# Varying a nanobody against NHP2-like protein 1

The target is NHP2-like protein 1: LLLTNRNSADSVVNPKAYPLADATLSKTILDLVQQAANYKQLRKGANEATKTLNRGISEFIVMAADAEPLEIILHLPLLCEDKNVPYVFVRSKQALGRACGVSRPVIATSVTIKEGSQLKPQIQSVQMAIERLLV

The starting nanobody, numbered sequentially rather than by an antibody scheme: QVQLVESGGGMVQPGGSLRLSCAASGFTVDDYPMSWVRRAPGKGPEWVSVILIKSPRASYADSVEGRFTISRDNAKNTLYLQMNSLKPEDTALYYCARVKYIDESSAKIYWGQGTQVTVSS

A model of the two together, with the target as the first chain:
């Protein structure tokens, strides 16, 4: 509980959006997503995220906690666990879309494996941070 | 043309069991994540379970975990929901669902007509 009780629906995050990155980690994740897009190491959308997981080419998955309904992407956490791929939610599909370099919301993304990637240290740092959230 | 047909609902006493079926046509059930969704009287949809592509791995709503099991029979192109230890609050119209992503932000959901489950004390 804890939130204003007067019709404020946008301050409540669906508890199924677990783990949820805090503000600091979210900024780090979204900055890395933007860099991954620039380096051609990003796939956008839940369909593309699913494909990268099944193909074994995903470094980690970022999902938006405000997807409506959230359940349309909840197979992704289960698939990530099956494939041993870190995953995390950020609060806003609008913010995730902006990080992806598009003007529309994005409900899921996959940062993909690329040998020799300049982003590898940053990717590993985020993977470790996500794993600490999953306890 | 995608078509989903649910069956197997009925009336049952608390503690009883039912098995729901969803016959699919126009696609292969093993190629998509498949879900069961229910609507209790006066309530919106509640997503009950999802099963992964080409896998028996599944997750469940907290309200049904341990009591319900989702599965597929690929030879019959059919999705199942085994419901055990039924409670009055499980009373609902049950649908199977397939999600189709339209773009990076949106999806269309295919539903059948639903099958009624009534658990009466």
């Amino acid at each position: 509980l804890l939130l204003t009780n007067r019709n404020s629906a946008d301050s409540v995050v669906n508890p199924k959006a677990y783990p949820l990155a805090d503000a600091t980690l979210s900024k780090t994740i979204l900055d890395l997503v933007q860099q991954a897009a620039n380096y051609k190491q990003l796939r956008k959308g839940a369909n593309e995220a699913t494909k990268t997981l099944n193909r074994g080419i995903s470094e980690f998955i970022v999902m938006a906690a405000d997807a409506e309904p959230l359940e349309i992407i909840l197979h992704l956490p289960l698939l990530c666990e099956d494939k041993n791929v870190p995953y995390v939610f950020v609060r806003s599909k609008q913010a995730l879309g902006r990080a992806c370099g598009v003007s529309r919301p994005v409900i899921a993304t996959s940062v993909t494996i690329k040998e020799g990637s300049q982003l590898k240290p940053q990717i590993q740092s985020v993977q470790m941070a996500i794993e600490r959230l999953l306890v | 043309q995608v078509q989903l047909v649910e069956s197997g609902g009925g009336m049952v006493q608390p503690g009883g069991s039912l098995r729901l079926s969803c016959a699919a046509s126009g696609f292969t059930v093993d190629d998509y994540p498949m879900s069961w969704v229910r609507r209790a009287p006066g309530k919106g949809p509640e997503w009950v379970s999802v099963i992964l592509i080409k896998s028996p791995r599944a997750s469940y709503a907290d309200s049904v975990e341990g009591r319900f099991t989702i599965s597929r029979d690929n030879a019959k192109n059919t999705l199942y929901l085994q419901m055990n230890s039924l409670k009055p609050e499980d009373t609902a119209l049950y649908y199977c669902a397939r999600v189709k992503y339209i773009d990076e932000s949106s999806a269309k959901i295919y539903w059948g007509q639903g099958t009624q489950v009534t658990v009466s004390s």

All structures and binding effects here are model predictions, and experiments might show something different.

## Trial 1

The binder takes two changes: arginine 57 to alanine in CDR2 and serine 105 to methionine in CDR3. Arg57 lies against target Leu78 and forms a salt bridge with Asp82, while Ser105 rests on target Pro105. The variant is predicted to bind far worse. It cannot be placed reliably on the target; the missing charge or methionine's bulk could be responsible.

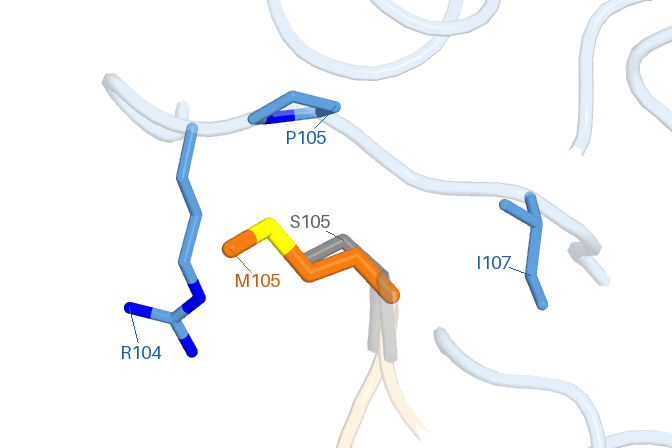
Serine 105 to methionine, with the old side chain gray, the new one orange, and target Arg104, Pro105 and Ile107 blue. Each close-up shows one of several predicted models, with close polar atoms joined by dashes; some don't hold up in repeat predictions, and the text doesn't count them.

## Trial 2

Isoleucine 53 to valine in CDR2 accompanies tyrosine 101 to leucine in CDR3. Ile53 only grazes target Thr50 and Asn54, whereas Tyr101 contacts target Ala46, Asn47 and His75 and hydrogen-bonds to the Ile72 backbone. This pair comes out far behind in the prediction. No dependable pose emerges, but leucine's side chain cannot supply that hydrogen bond, making it the likelier cause.

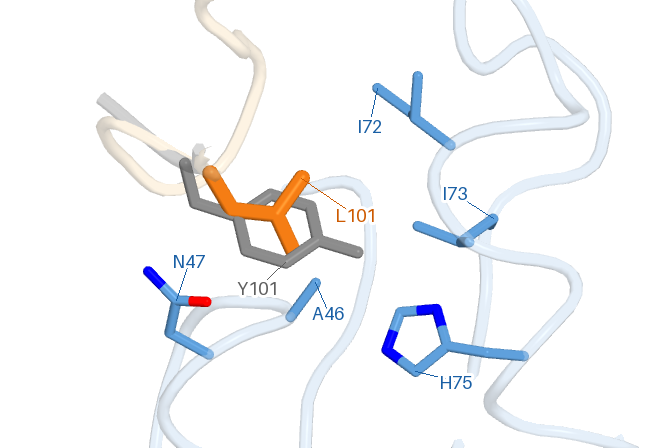
Tyrosine 101 to leucine, beside target Ala46, Asn47, Ile72 and His75.

## Trial 3

CDR3 receives lysine 100 to aspartate and glutamate 104 to tyrosine. Lys100 has no steady target contact. Glu104 touches target Lys44, Gly45 and Val106, forms a salt bridge with target Arg104, and hydrogen-bonds to Ile107, backbone to backbone.

The result is expected to be a stronger binder and becomes the incumbent, the design that subsequent changes build on. Tyr104 keeps the backbone bond and lies against target Lys44, Val102, Arg104 and Val106. Ring packing may repay the lost salt bridge, though either change could explain the gain.

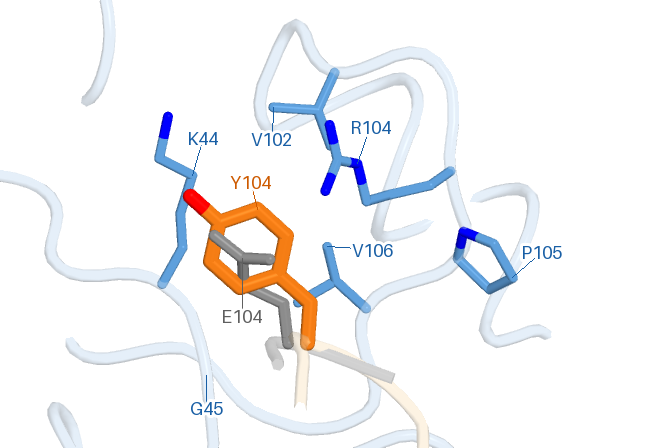
Glutamate 104 to tyrosine, among target Lys44, Val102, Arg104 and Val106.

## Trial 4

Next come leucine 52 to aspartate in CDR2 and serine 105 to glycine. Leu52 sits against the target's helical residues His75, Leu78 and Leu79, and Ser105 against target Pro105. Together the changes are predicted to destabilize the complex greatly. Asp52 retains only His75, and Gly105 merely brushes the target. Although binder Trp47 and Arg57 gain contacts, a carboxylate probably suits this leucine-rich surface poorly.

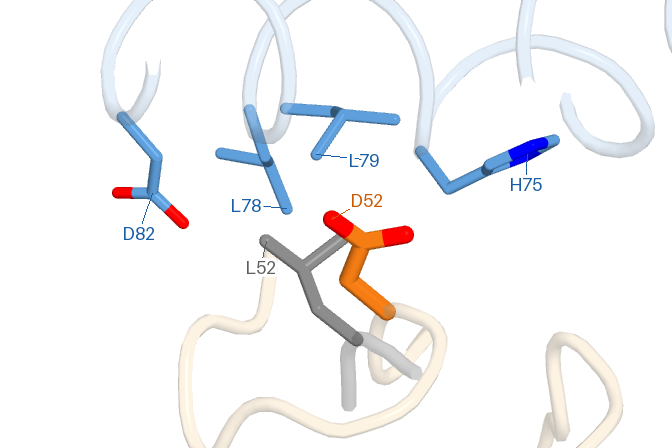
Leucine 52 to aspartate, facing target His75, Leu78, Leu79 and Asp82.

## Trial 5

This trial combines isoleucine 53 to proline with tyrosine 104 to glutamate. Ile53 skims target Thr50 and Asn54, while Tyr104 covers target Lys44, Val102, Arg104 and Val106. The combination comes out ahead in the prediction, and both changes carry forward.

Pro53 makes no lasting contact, and Glu104 meets target Lys44, Gly45 and Val106. Binder Arg57 shifts its packing from target Asp82 to Leu78 and adds a salt bridge with Glu81. Proline may therefore help indirectly, by shaping CDR2.

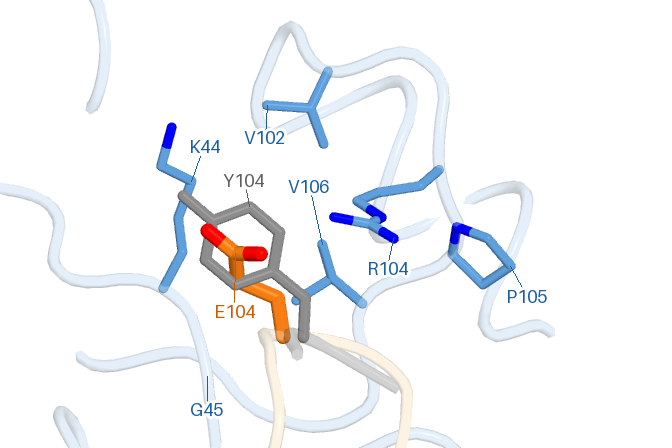
Tyrosine 104 to glutamate, near target Lys44, Gly45, Val102 and Val106.

## Trial 6

Tyrosine 101 to phenylalanine is paired with glutamate 104 to arginine. Tyr101 hydrogen-bonds to the target's Ile72 backbone, and Glu104 adjoins target Lys44. Predicted binding is much worse. Phe101 adds contacts with target Ile73 and Ile107 but lacks the hydrogen bond, while the new arginine brings positive charge close to Lys44. Either penalty could outweigh the extra packing.

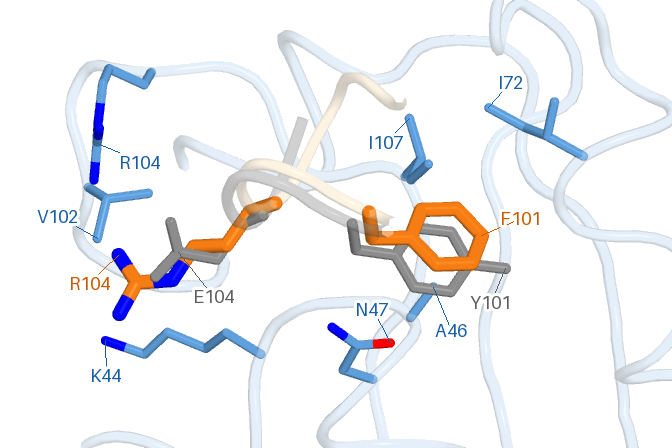
Tyrosine 101 to phenylalanine and glutamate 104 to arginine, with target Lys44, Asn47, Ile72 and Ile107.

## Trial 7

The only change is valine 99 to leucine, at a CDR3 position touching target Ile72. This variant is expected to be a far weaker binder. Its placement is uncertain, but the result suggests a snug site where shape matters as well as hydrophobicity.

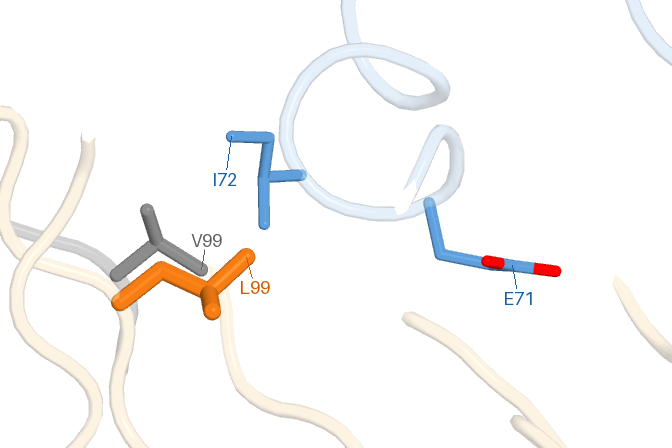
Valine 99 to leucine, next to target Glu71 and Ile72.

## Trial 8

Tyrosine 101 to asparagine joins serine 105 to glycine. Tyr101 contacts target Ala46, Asn47, Ile72 and His75, and Ser105 meets target Pro105. The prediction puts this design far behind the incumbent.

Asn101 hydrogen-bonds with Asn47 and the Ile72 backbone but packs only against Ala46. Gly105 hardly reaches the target, and binder Glu104 loses its packing. Hydrogen bonds alone seem insufficient, and glycine may also loosen the loop.

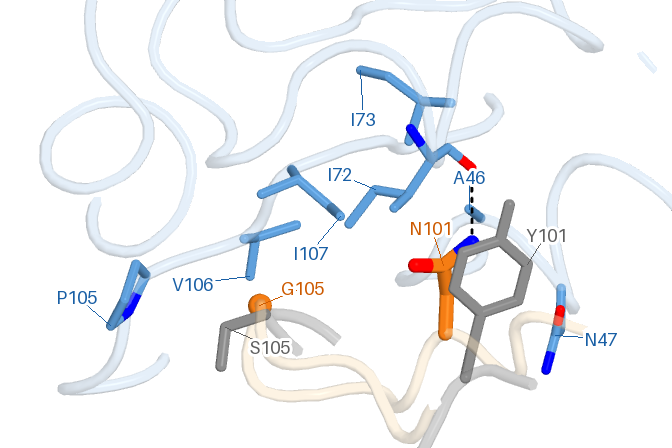
Tyrosine 101 to asparagine and serine 105 to glycine, with target Ala46, Asn47, Ile72 and Pro105.

## Trial 9

Aspartate 100 to lysine and isoleucine 102 to proline alter CDR3 residues that lack steady target contacts. The pair is predicted to destabilize the complex severely. Neither new residue engages the target, and binder Glu104 loses touch with target Gly45, which hardly explains so large an effect. Proline might distort the loop's backbone.

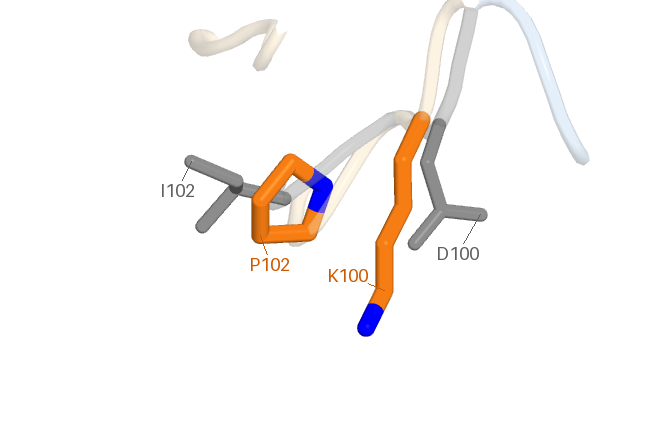
Aspartate 100 to lysine and isoleucine 102 to proline, with no target residue close enough to draw.

## Trial 10

Proline 33 to glutamine in CDR1 comes with tyrosine 101 to leucine. Both old residues touch target His75, and Tyr101 also reaches Ala46, Asn47 and Ile72. A much weaker binder is expected. There is no trustworthy pose to inspect, though removing both rings plausibly undermines packing around His75.

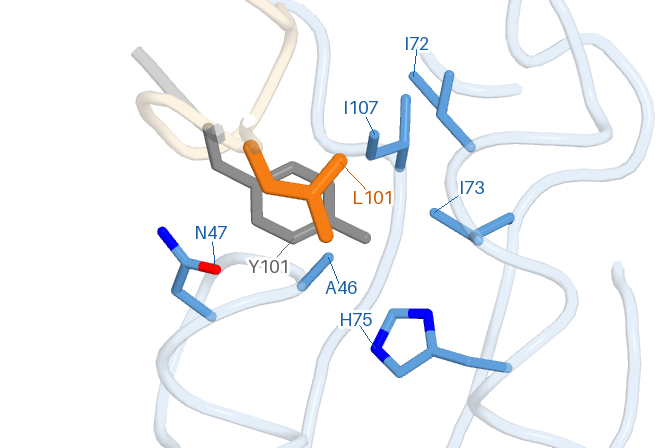
Tyrosine 101 to leucine, amid target Ala46, Asn47, Ile72 and His75.

## Trial 11

Here the changes are arginine 57 to tyrosine and valine 99 to isoleucine. Arg57 forms salt bridges with target Glu81 and Asp82, while Val99 abuts target Ile72. The design is predicted to bind far worse, and its pose is unresolved. Tyrosine cannot replace the positive charge, and isoleucine, like leucine, may be too large at 99.

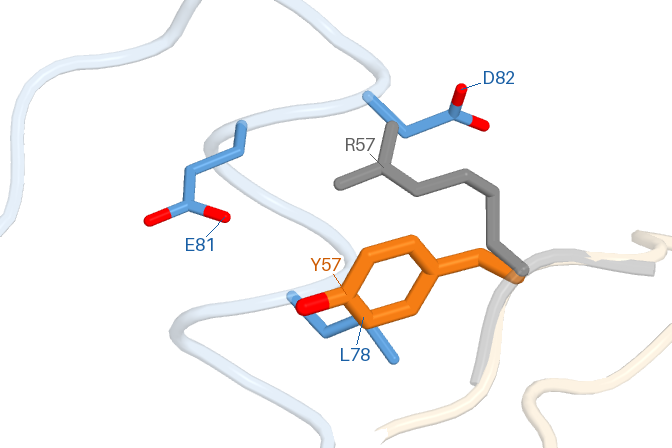
Arginine 57 to tyrosine, laid onto the incumbent's pose beside target Leu78, Glu81 and Asp82.

## Trial 12

Glutamate 104 to tyrosine is now made alone, replacing a residue that contacts target Lys44, Gly45 and Val106. The change is predicted to stabilize the complex, giving a new incumbent.

Tyr104 trades Gly45 for target Val102 and preserves the backbone bond to Ile107, while binder Tyr101 loses contact with target His75. The ring probably covers the two valines better than glutamate can. This design differs from the trial 3 incumbent only by Pro53, so that proline earns credit too.

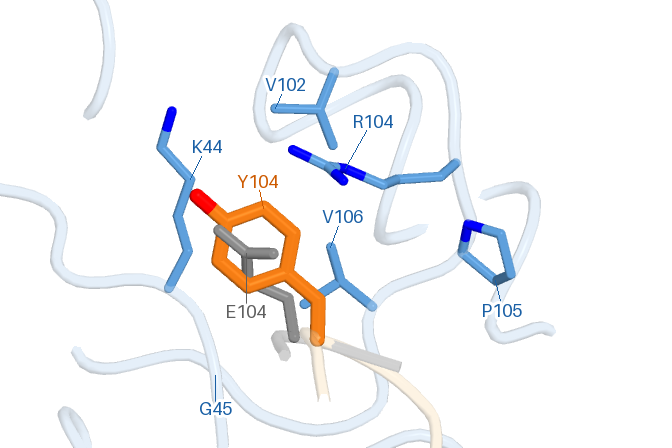
Glutamate 104 to tyrosine, alongside target Lys44, Gly45, Val102 and Val106.

## Trial 13

Tyrosine 104 to arginine and serine 105 to threonine replace neighbors that together touch target Lys44, Val102, Pro105 and Val106. They come out far behind in the prediction, with no reliable pose. Arginine may be repelled by target Lys44 and Arg104, and threonine's extra methyl group may crowd the loop.

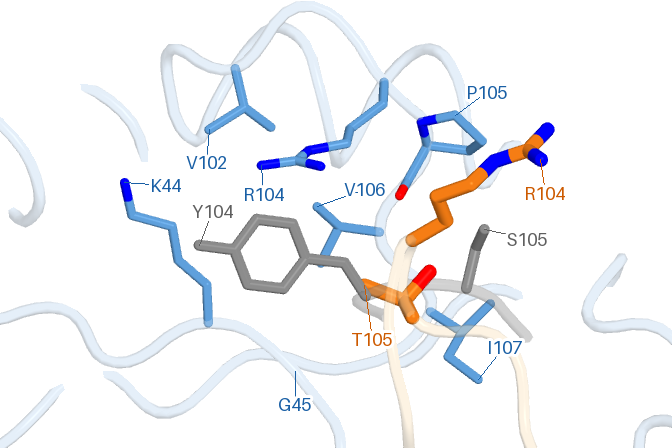
Tyrosine 104 to arginine and serine 105 to threonine, laid onto the incumbent's pose near target Lys44, Arg104 and Pro105.

## Trial 14

Arginine 57 to histidine accompanies tyrosine 101 to leucine. In this incumbent, Arg57 only grazes target Leu78 and Asp82, while Tyr101 nestles against target Ala46, Asn47 and Ile72. The variant is expected to be a much weaker binder.

His57 contacts both of arginine's partners and hydrogen-bonds to Asp82. Leu101 loses Asn47 and the bond to the Ile72 backbone, so it is the more plausible liability.

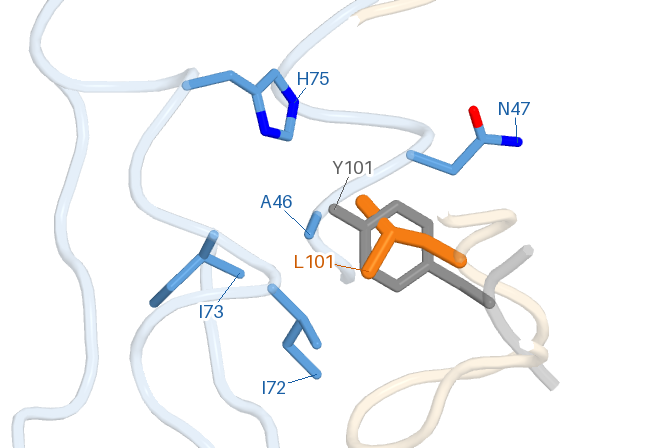
Tyrosine 101 to leucine, shown with target Ala46, Asn47, Ile72 and Ile73.

## Trial 15

Serine 105 to leucine enlarges the side chain resting on target Pro105. On its own, it is predicted to destabilize the complex sharply. The new contacts cannot be read with confidence, but there may be little room beside this target loop.

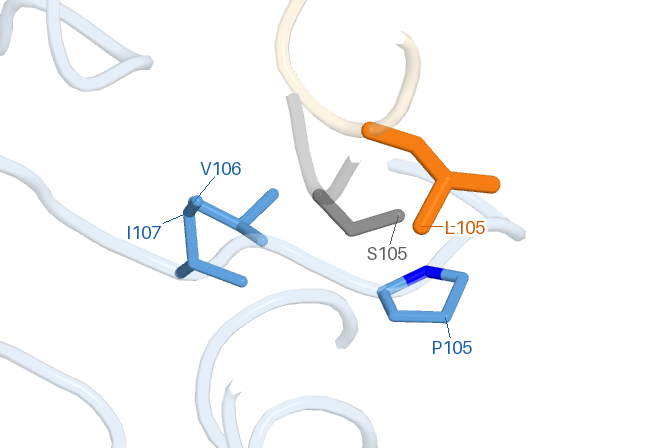
Serine 105 to leucine, by target Pro105, Val106 and Ile107.

## Trial 16

Proline 33 to glycine is combined with tyrosine 104 to glutamate. Pro33 leans on target His75, and Tyr104 on target Lys44, Val102 and Val106. This design is predicted to bind much worse.

Gly33 has no steady contact, and Glu104 exchanges Val102 for Gly45, although binder Tyr101 regains His75. Glutamate is already the less favored option at 104, and losing proline's packing and rigidity probably adds to the cost.

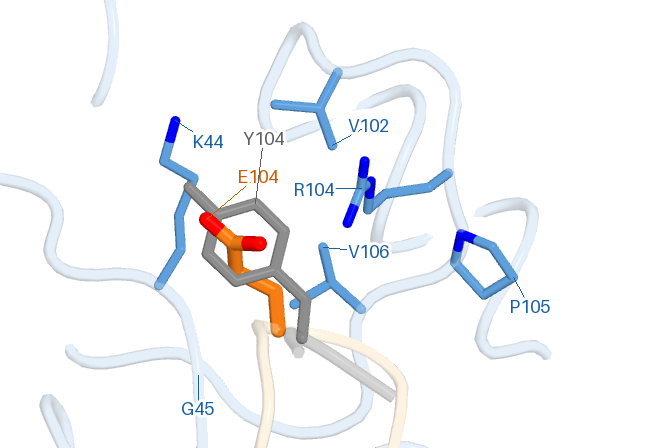
Tyrosine 104 to glutamate, facing target Lys44, Gly45, Val102 and Val106.

## Trial 17

Arginine 57 to lysine swaps positive side chains at a position lightly touching target Leu78 and Asp82. The prediction comes out about level, and the incumbent stays. Lys57 packs against both residues and forms a salt bridge with Asp82. These closer contacts bring no clear gain, perhaps because either residue complements the nearby acids.

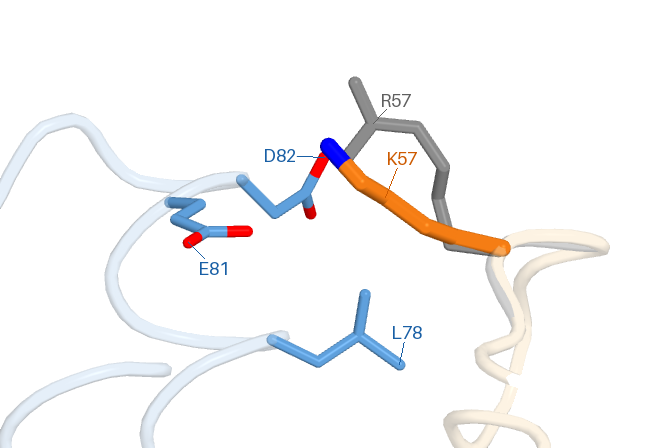
Arginine 57 to lysine, near target Leu78, Glu81 and Asp82.

## Trial 18

Serine 105 to arginine replaces the binder's small contact with target Pro105. A far weaker binder is expected, and no convincing pose is found. As with leucine, bulk is a likely cause, possibly compounded by repulsion from target Arg104.

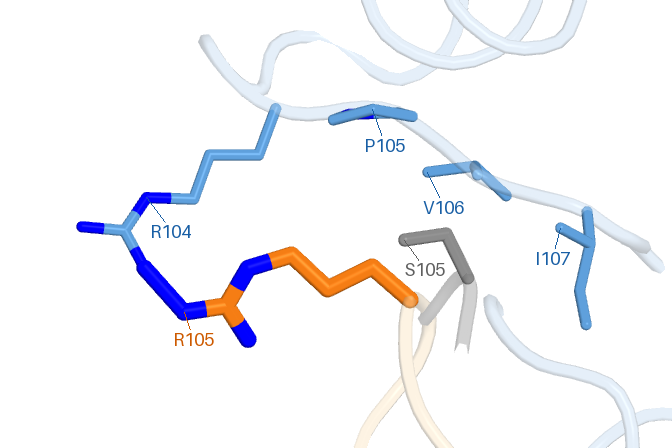
Serine 105 to arginine, beside target Arg104, Pro105, Val106 and Ile107.

## What this target wants from a binder

The best design overall comes from trial 12: QVQLVESGGGMVQPGGSLRLSCAASGFTVDDYPMSWVRRAPGKGPEWVSVILPKSPRASYADSVEGRFTISRDNAKNTLYLQMNSLKPEDTALYYCARVDYIDYSSAKIYWGQGTQVTVSS

It carries isoleucine 53 to proline, lysine 100 to aspartate and glutamate 104 to tyrosine. It is predicted to bind far better than the start, with a confidently modelled interface.

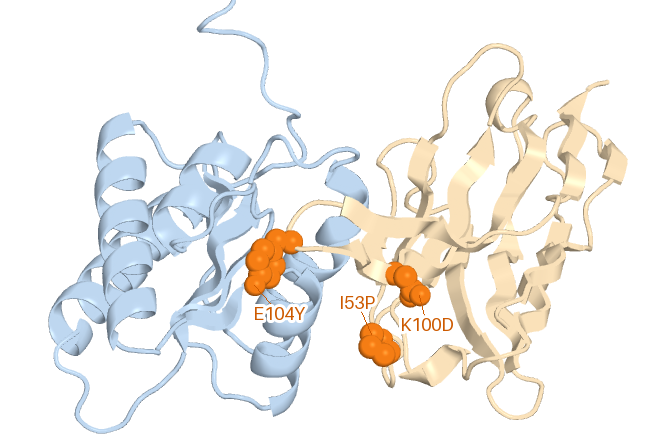
The whole final complex, with the target pale blue, the binder pale orange, and side chains that differ from the start as orange spheres.

The predictions favor two tyrosines in CDR3. Tyr101 combines ring packing with a hydrogen bond to the target's Ile72 backbone. Every variant replacing it falls far behind, though each carries a second change. Tyr104 covers target Lys44, Val102 and Val106 while its backbone pairs with Ile107; glutamate is a workable second choice there. Nearby, the predictions favor compact Val99 and Ser105, since enlarging either alone is very costly.

Outside CDR3, nonpolar side chains meet the target's helical surface: binder Pro33 on His75, framework Trp47 on Glu71, and Leu52 on Leu78 and Leu79. Binder Ser59 also touches Leu78. Proline is favored at 53 without direct contact, and arginine and lysine serve about equally at 57. The contribution of Asp100 is never isolated.

The clearest thing to avoid is extra bulk at 99 or 105. On the less certain evidence of paired changes, the predictions also disfavor negative charge at 52, positive charge at 104, proline at 102, and glycine at 33 or 105.